Shaping a nanobody against an aryl-sulfate sulfotransferase

The target is an aryl-sulfate sulfotransferase from Micavibrio sp., possibly a single domain of it: MIKRSVNIQGHATSITLEEEFWHILKAISKKTKRPIRQIVAELDEKKAPEDNLSSAIRVFVLKSVQDGSLD

The starting binder is a nanobody: QVQLVESGGGSVQPGGSLRLSCVVSGYNISNAINGWFRQVPGKGLEWVSGIVSSLGVTYYADSVKGRFTISQDNAKNTVYLQMNSLKPEDTAMYYCAAYVLDLRTGKIYDYWGKGTQVTVSS

Predicted complex (target, then binder):
Amino acid sequence: MIKRSVNIQGHATSITLEEEFWHILKAISKKTKRPIRQIVAELDEKKAPEDNLSSAIRVFVLKSVQDGSLD
Amino acid sequence: QVQLVESGGGSVQPGGSLRLSCVVSGYNISNAINGWFRQVPGKGLEWVSGIVSSLGVTYYADSVKGRFTISQDNAKNTVYLQMNSLKPEDTAMYYCAAYVLDLRTGKIYDYWGKGTQVTVSS
């Protein structure tokens, strides 16, 4: 588990993810030319208010891996 | 139902090599996050290596980088860990593991094998 701060709309937000998920999120960011902060901000905006941001990121990563839709 | 079955563990002298295999049934490894973990008795579980073949990426813990190689054979639904230049500190129970999203329920599952013992000693 790795804890990192990501700036979302002027706020530092702490996110804790497994090391594998961080590596894959970085790979998605590189392939899509979207900064991690942009990906995370979009997920944070779309999630239900009661949902955990780290969980939304995990789902996004796995969906991308399983769908092959990173292009 | 999902099963992960490890094999290839054993005893080897320092500097030796072993190749671990993990035969998977119940999901397609080409669409998952697959990896290896290890545990020394009395210590926590340590991540060793991961592979995501759909992205063409592999990852390694610093302690094994340059010595271990993860790979997979999608036709055999099998994940491998080639372990070279083994050291006594690599002695552990090695577990094959995966993360899979169930698209139907939206739930993430982690699946684990029962482990295979690797012992490195003189």

The site spans two helical stretches of the target, Glu19 to Lys31 and Arg58 to Asp67, and the loop from Gly68 to Leu70. It mixes hydrophobic residues such as Phe21, Ile24, Leu62 and Val65 with polar and charged ones. Numbering runs sequentially along each chain, without an antibody scheme. Every structure and binding outcome here is computed, not measured.

How does the first trial, I108Q in CDR3, stack up against the starting design? Roughly level, by prediction. The binder's Ile108 rests on the target's Arg58, Val59 and Leu62, and glutamine keeps the latter two. Its methylene groups may supply enough nonpolar surface, but the swap is not kept.

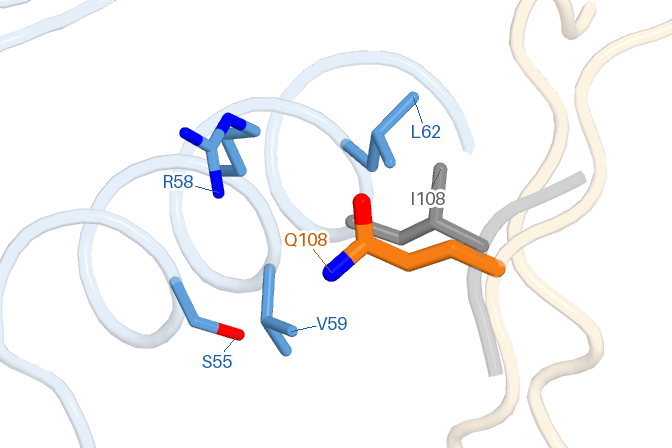
I108Q beside target Arg58, Val59 and Leu62, with the old side chain gray, the new one orange and target residues blue. In every panel, a dashed line is a polar contact in that particular model; the text follows the consensus of the predictions, so the two can differ.

After N31Q in CDR1, does predicted binding go down? No, it stays about level. The binder's Asn31 lies against the target's Gln66, while the longer glutamine only grazes Val65 and Gln66. That contact seems to matter little, and asparagine stays.

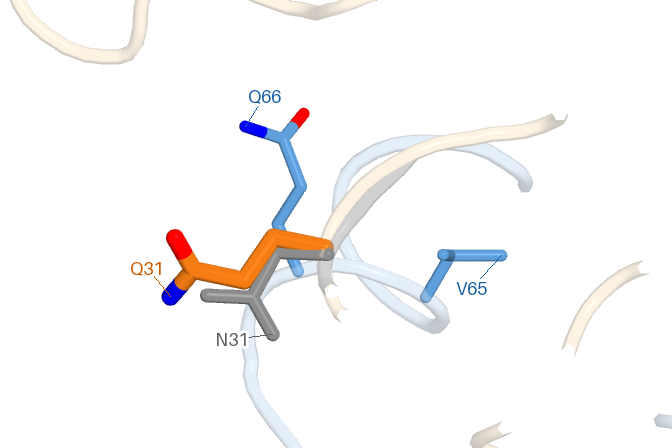
N31Q with target Val65 and Gln66.

Is L55I in CDR2 predicted to be an improvement? No, it is roughly equal. The binder's Leu55 packs against the target's Lys31 and Leu70. Isoleucine gives up that packing but hydrogen-bonds to Lys31 through its backbone, perhaps an even trade. Leucine stays.

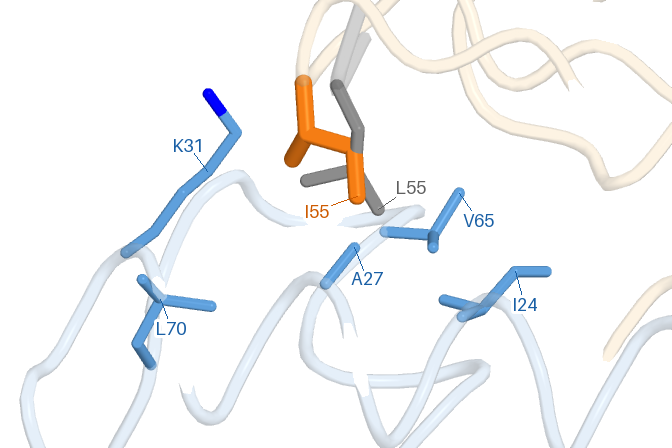
L55I near target Lys31 and Leu70.

Does L55V hurt predicted binding? Yes, it does. The model cannot place this variant reliably, so there are no new contacts to compare. Valine is one carbon smaller than leucine or isoleucine and may offer too little hydrophobic surface. The swap is dropped.

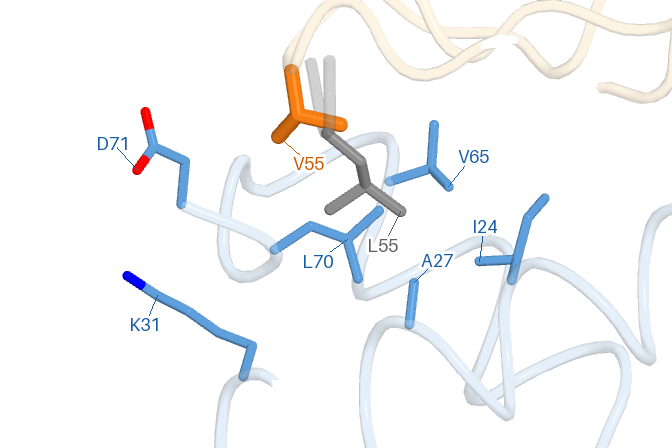
L55V with target Ile24, Lys31, Val65 and Leu70.

Does N31S sacrifice binding strength? No, predicted strength is preserved. The smaller serine meets the target's Gln66 just as asparagine does, suggesting that the binder needs no amide here. With nothing gained, the starting design remains the best design so far.

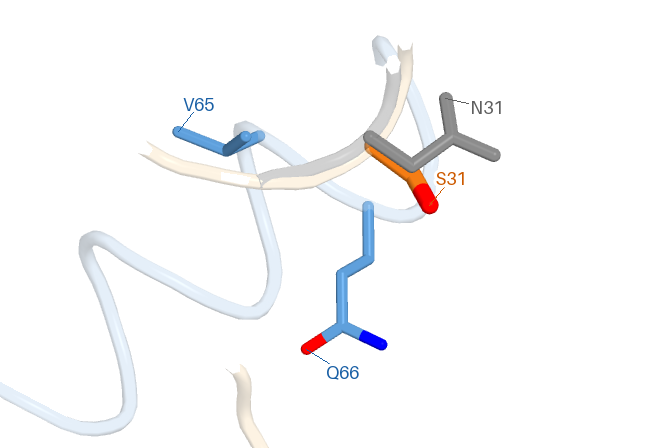
N31S beside target Val65 and Gln66.

Is binding preserved with N31L? Yes, the prediction is essentially unchanged. Leucine also leans on the target's Gln66, so this binder position appears indifferent to polarity. This swap is set aside too.

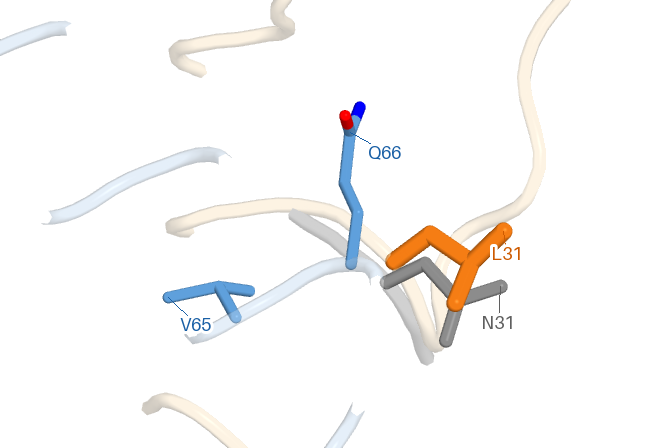
N31L next to target Val65 and Gln66.

How does V52A/S54R, both in CDR2, stack up against the best design so far? It is predicted to come out ahead. Alanine keeps valine's contacts with the target's Ile24 and Val65. The binder's Ser54 hydrogen-bonds to the backbone of Val65, whereas arginine lies along Val65, Gln66 and Gly68, and the binder's Leu55 now reaches Val65 too. Broader coverage of this helix end may explain the gain, though neither swap can be credited alone. Both are carried forward.

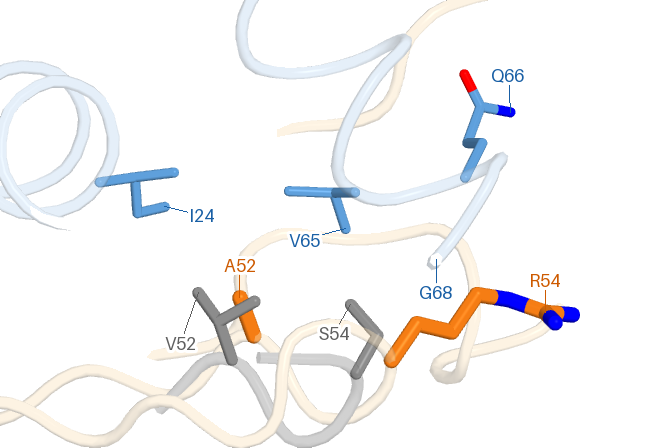
V52A/S54R with target Ile24, Val65, Gln66 and Gly68.

After S53G in CDR2, does predicted binding fall? No, it holds about level. Serine has no lasting contact with the target, and glycine merely brushes Val65. The binder's Ala52 and Arg54 lose some packing, while its Asn31 gains a backbone hydrogen bond to the target's Gln66. These shifts may cancel, and serine stays.

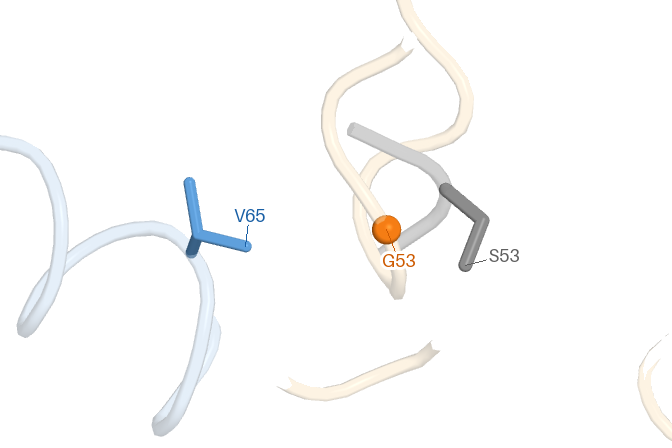
S53G near target Val65.

Is Y59S in CDR2 predicted to be an improvement? Yes, it is. Tyrosine covers the target's His23 and Ile24, and serine touches only His23. Elsewhere, however, the binder's Leu55 gains contact with the target's Ile28, and its Tyr99 hydrogen-bonds to the target's Glu20. Removing a bulky ring plausibly lets the surfaces settle together better. The swap is kept.

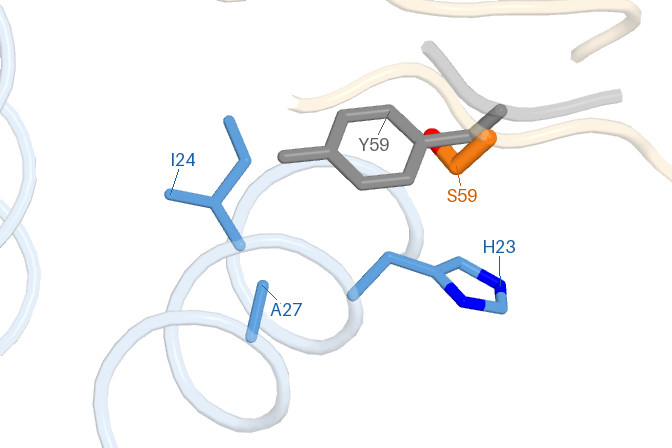
Y59S with target His23, Ile24 and Ala27.

Does R54M/L55W hurt predicted binding? Yes, severely. Methionine keeps arginine's contacts with the target's Val65 and Gly68 but loses Gln66. The binder's Leu55 by now sits among the target's Ile28, Ser64, Val65, Gly68 and Leu70. Tryptophan loses the last two, while adding Lys31 and a hydrogen bond to the Ser64 backbone. Its bulk may fit poorly, or arginine's charge may be missed; this trial cannot separate the two. Neither swap is kept.

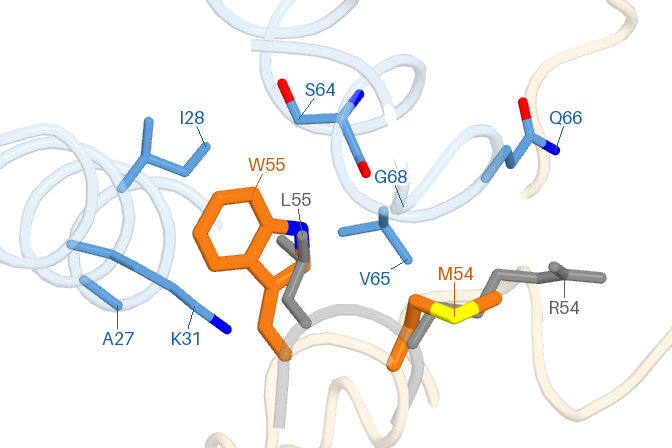
R54M/L55W among target Ile28, Lys31, Ser64, Val65, Gln66 and Gly68.

Does L55F sacrifice binding strength? Yes, predicted strength falls. Phenylalanine keeps most of leucine's partners, trading the target's Gly68 for Ile24. But the binder's neighboring Arg54 loses its packing on the target's Val65, Gln66 and Gly68, gaining only a hydrogen bond to the Gln66 backbone. A rigid ring may crowd its neighbor, so leucine stays.

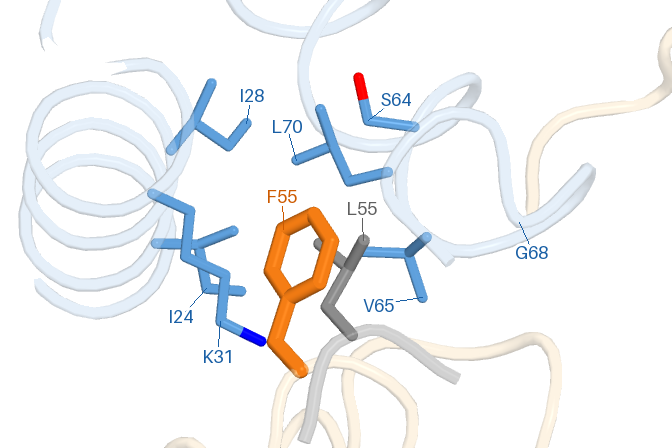
L55F among target Ile24, Ile28, Ser64, Val65 and Leu70.

Is binding preserved with V57L in CDR2? No, it is predicted to weaken. Both valine and leucine rest on the target's Ala27, so the contacts do not explain the loss. The binder keeps its valine.

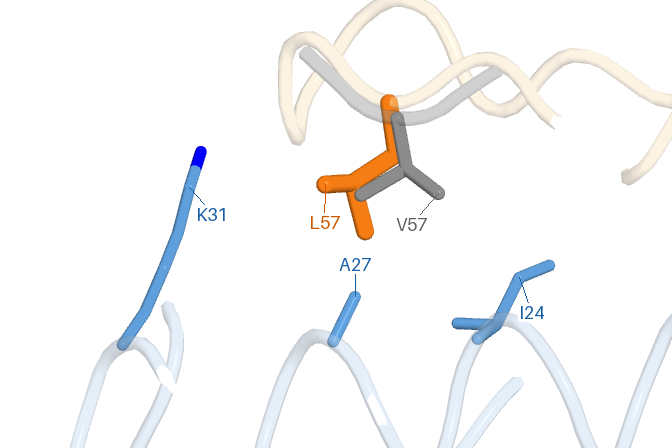
V57L facing target Ile24, Ala27 and Lys31.

How does L103R in CDR3 stack up against the best design so far? Ahead of it, by prediction. Leucine only skims the target's Lys63 and Gln66. Arginine packs against both and forms a salt bridge with Asp67, while the binder's Asn31 gains a backbone hydrogen bond to Gln66. A long, positive side chain seems well suited to reach this acidic residue at the helix end. The swap is carried forward.

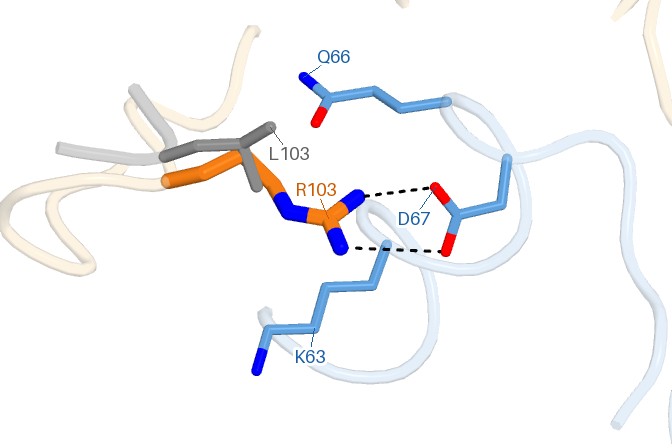
L103R with target Lys63, Gln66 and Asp67.

After N31K, does predicted binding go down? No, it stays about level. Lysine packs against the target's Gln66 in place of the backbone hydrogen bond, while the binder's Arg54 exchanges packing on Val65 and Gln66 for a bond to the Gln66 backbone. Even a charge seems to make little difference here, and asparagine remains.

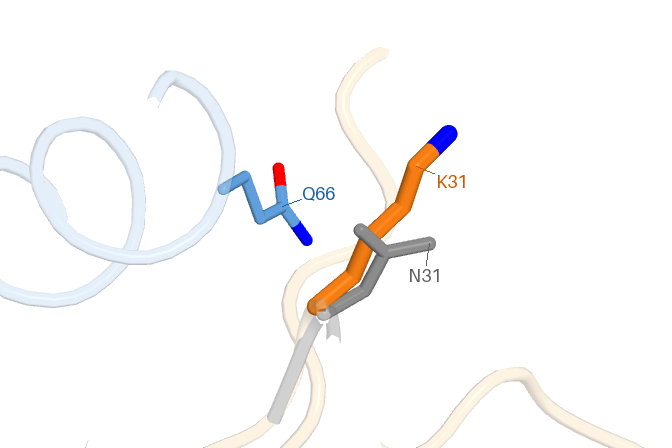
N31K beside target Gln66.

Is L101D in CDR3 predicted to be an improvement? No, it is a large step backward. The binder's Leu101 nestles against the target's Val59, Leu62 and Lys63, and its backbone hydrogen-bonds to Gln66. With aspartate, no reliable bound arrangement emerges. The likely reason is that a short, charged side chain loses the hydrophobic packing and is costly to take out of water. Leucine stays.

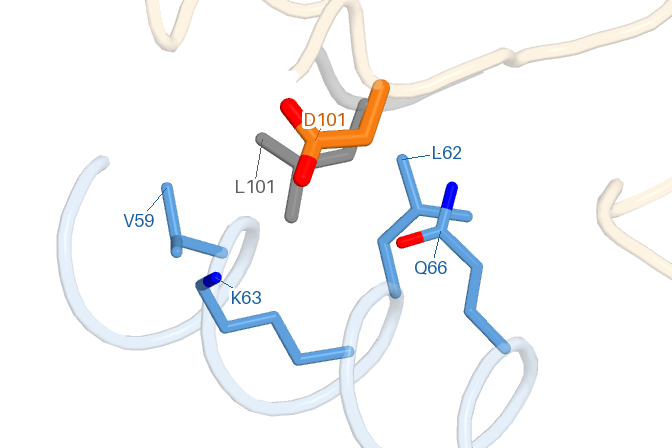
L101D with target Val59, Leu62, Lys63 and Gln66.

Does I33L in CDR1 hurt predicted binding? No, it helps. Both isomers contact the target's Phe21, Ile24 and Leu62, and the binder's Ala52, Arg54 and Leu55 each lose a contact, so the contacts do not account for the gain. Leucine branches farther from the backbone and may simply fit this hydrophobic patch better. It is kept.

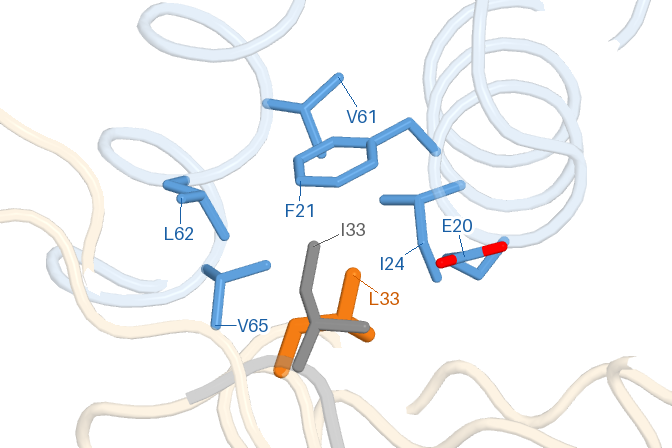
I33L against target Phe21, Ile24 and Leu62.

Does N28T/G106Y, in CDR1 and CDR3 respectively, sacrifice binding strength? No, predicted strength is about the same. Neither residue at binder position 28 holds a contact with the target. Glycine at 106 grazes the target's Val59, whereas tyrosine leans on Lys63, but the binder's Asn31 and Arg54 each lose an interaction with Gln66. Gains and losses may offset, and neither swap is kept.

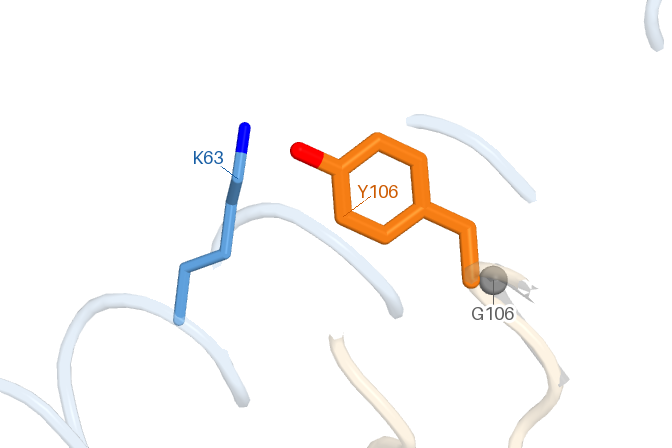
G106Y beside target Lys63.

The best design overall carries I33L/V52A/S54R/Y59S/L103R. It is predicted to bind far better than the starting design, although confidence in its modelled interface is only moderate.

Its sequence is: QVQLVESGGGSVQPGGSLRLSCVVSGYNISNALNGWFRQVPGKGLEWVSGIASRLGVTSYADSVKGRFTISQDNAKNTVYLQMNSLKPEDTAMYYCAAYVLDRRTGKIYDYWGKGTQVTVSS

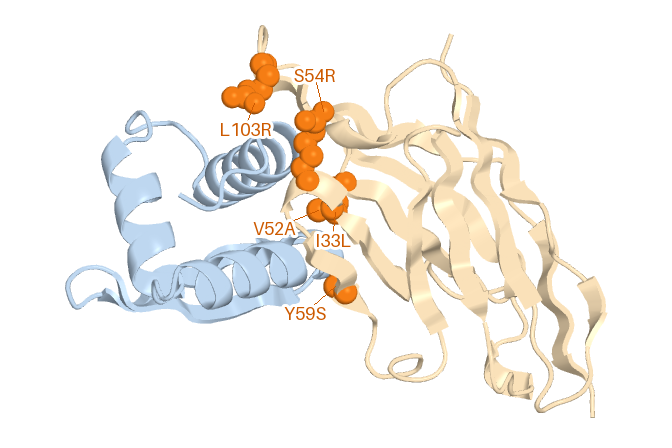
The whole final complex, with the target pale blue, the binder pale orange and side chains that differ from the start as orange spheres.

What, then, does this target want from a binder? The predictions favor a hydrophobic center. The binder's Leu33 and Tyr99 cover the target's Phe21 and Leu62, and its Leu101 and Ile108 cover Val59 and Leu62. Leucine is preferred to isoleucine at 33, and glutamine is tolerated at 108. The framework's Phe37 and Trp47, never varied, meet the target around Glu20. Beside the target's Val65 and Leu70, binder position 55 does best with a medium aliphatic side chain, leucine or isoleucine.

Toward the rim, the predictions favor arginine at binder position 103 to pair with the target's Asp67, arginine at 54 together with alanine at 52 near the target's Val65 and Gln66, and a small serine at 59 facing its His23. Binder position 31 accepts every replacement tried. They argue against aspartate at 101, leucine in place of valine at 57, valine or phenylalanine at 55, and tryptophan at 55 combined with methionine at 54.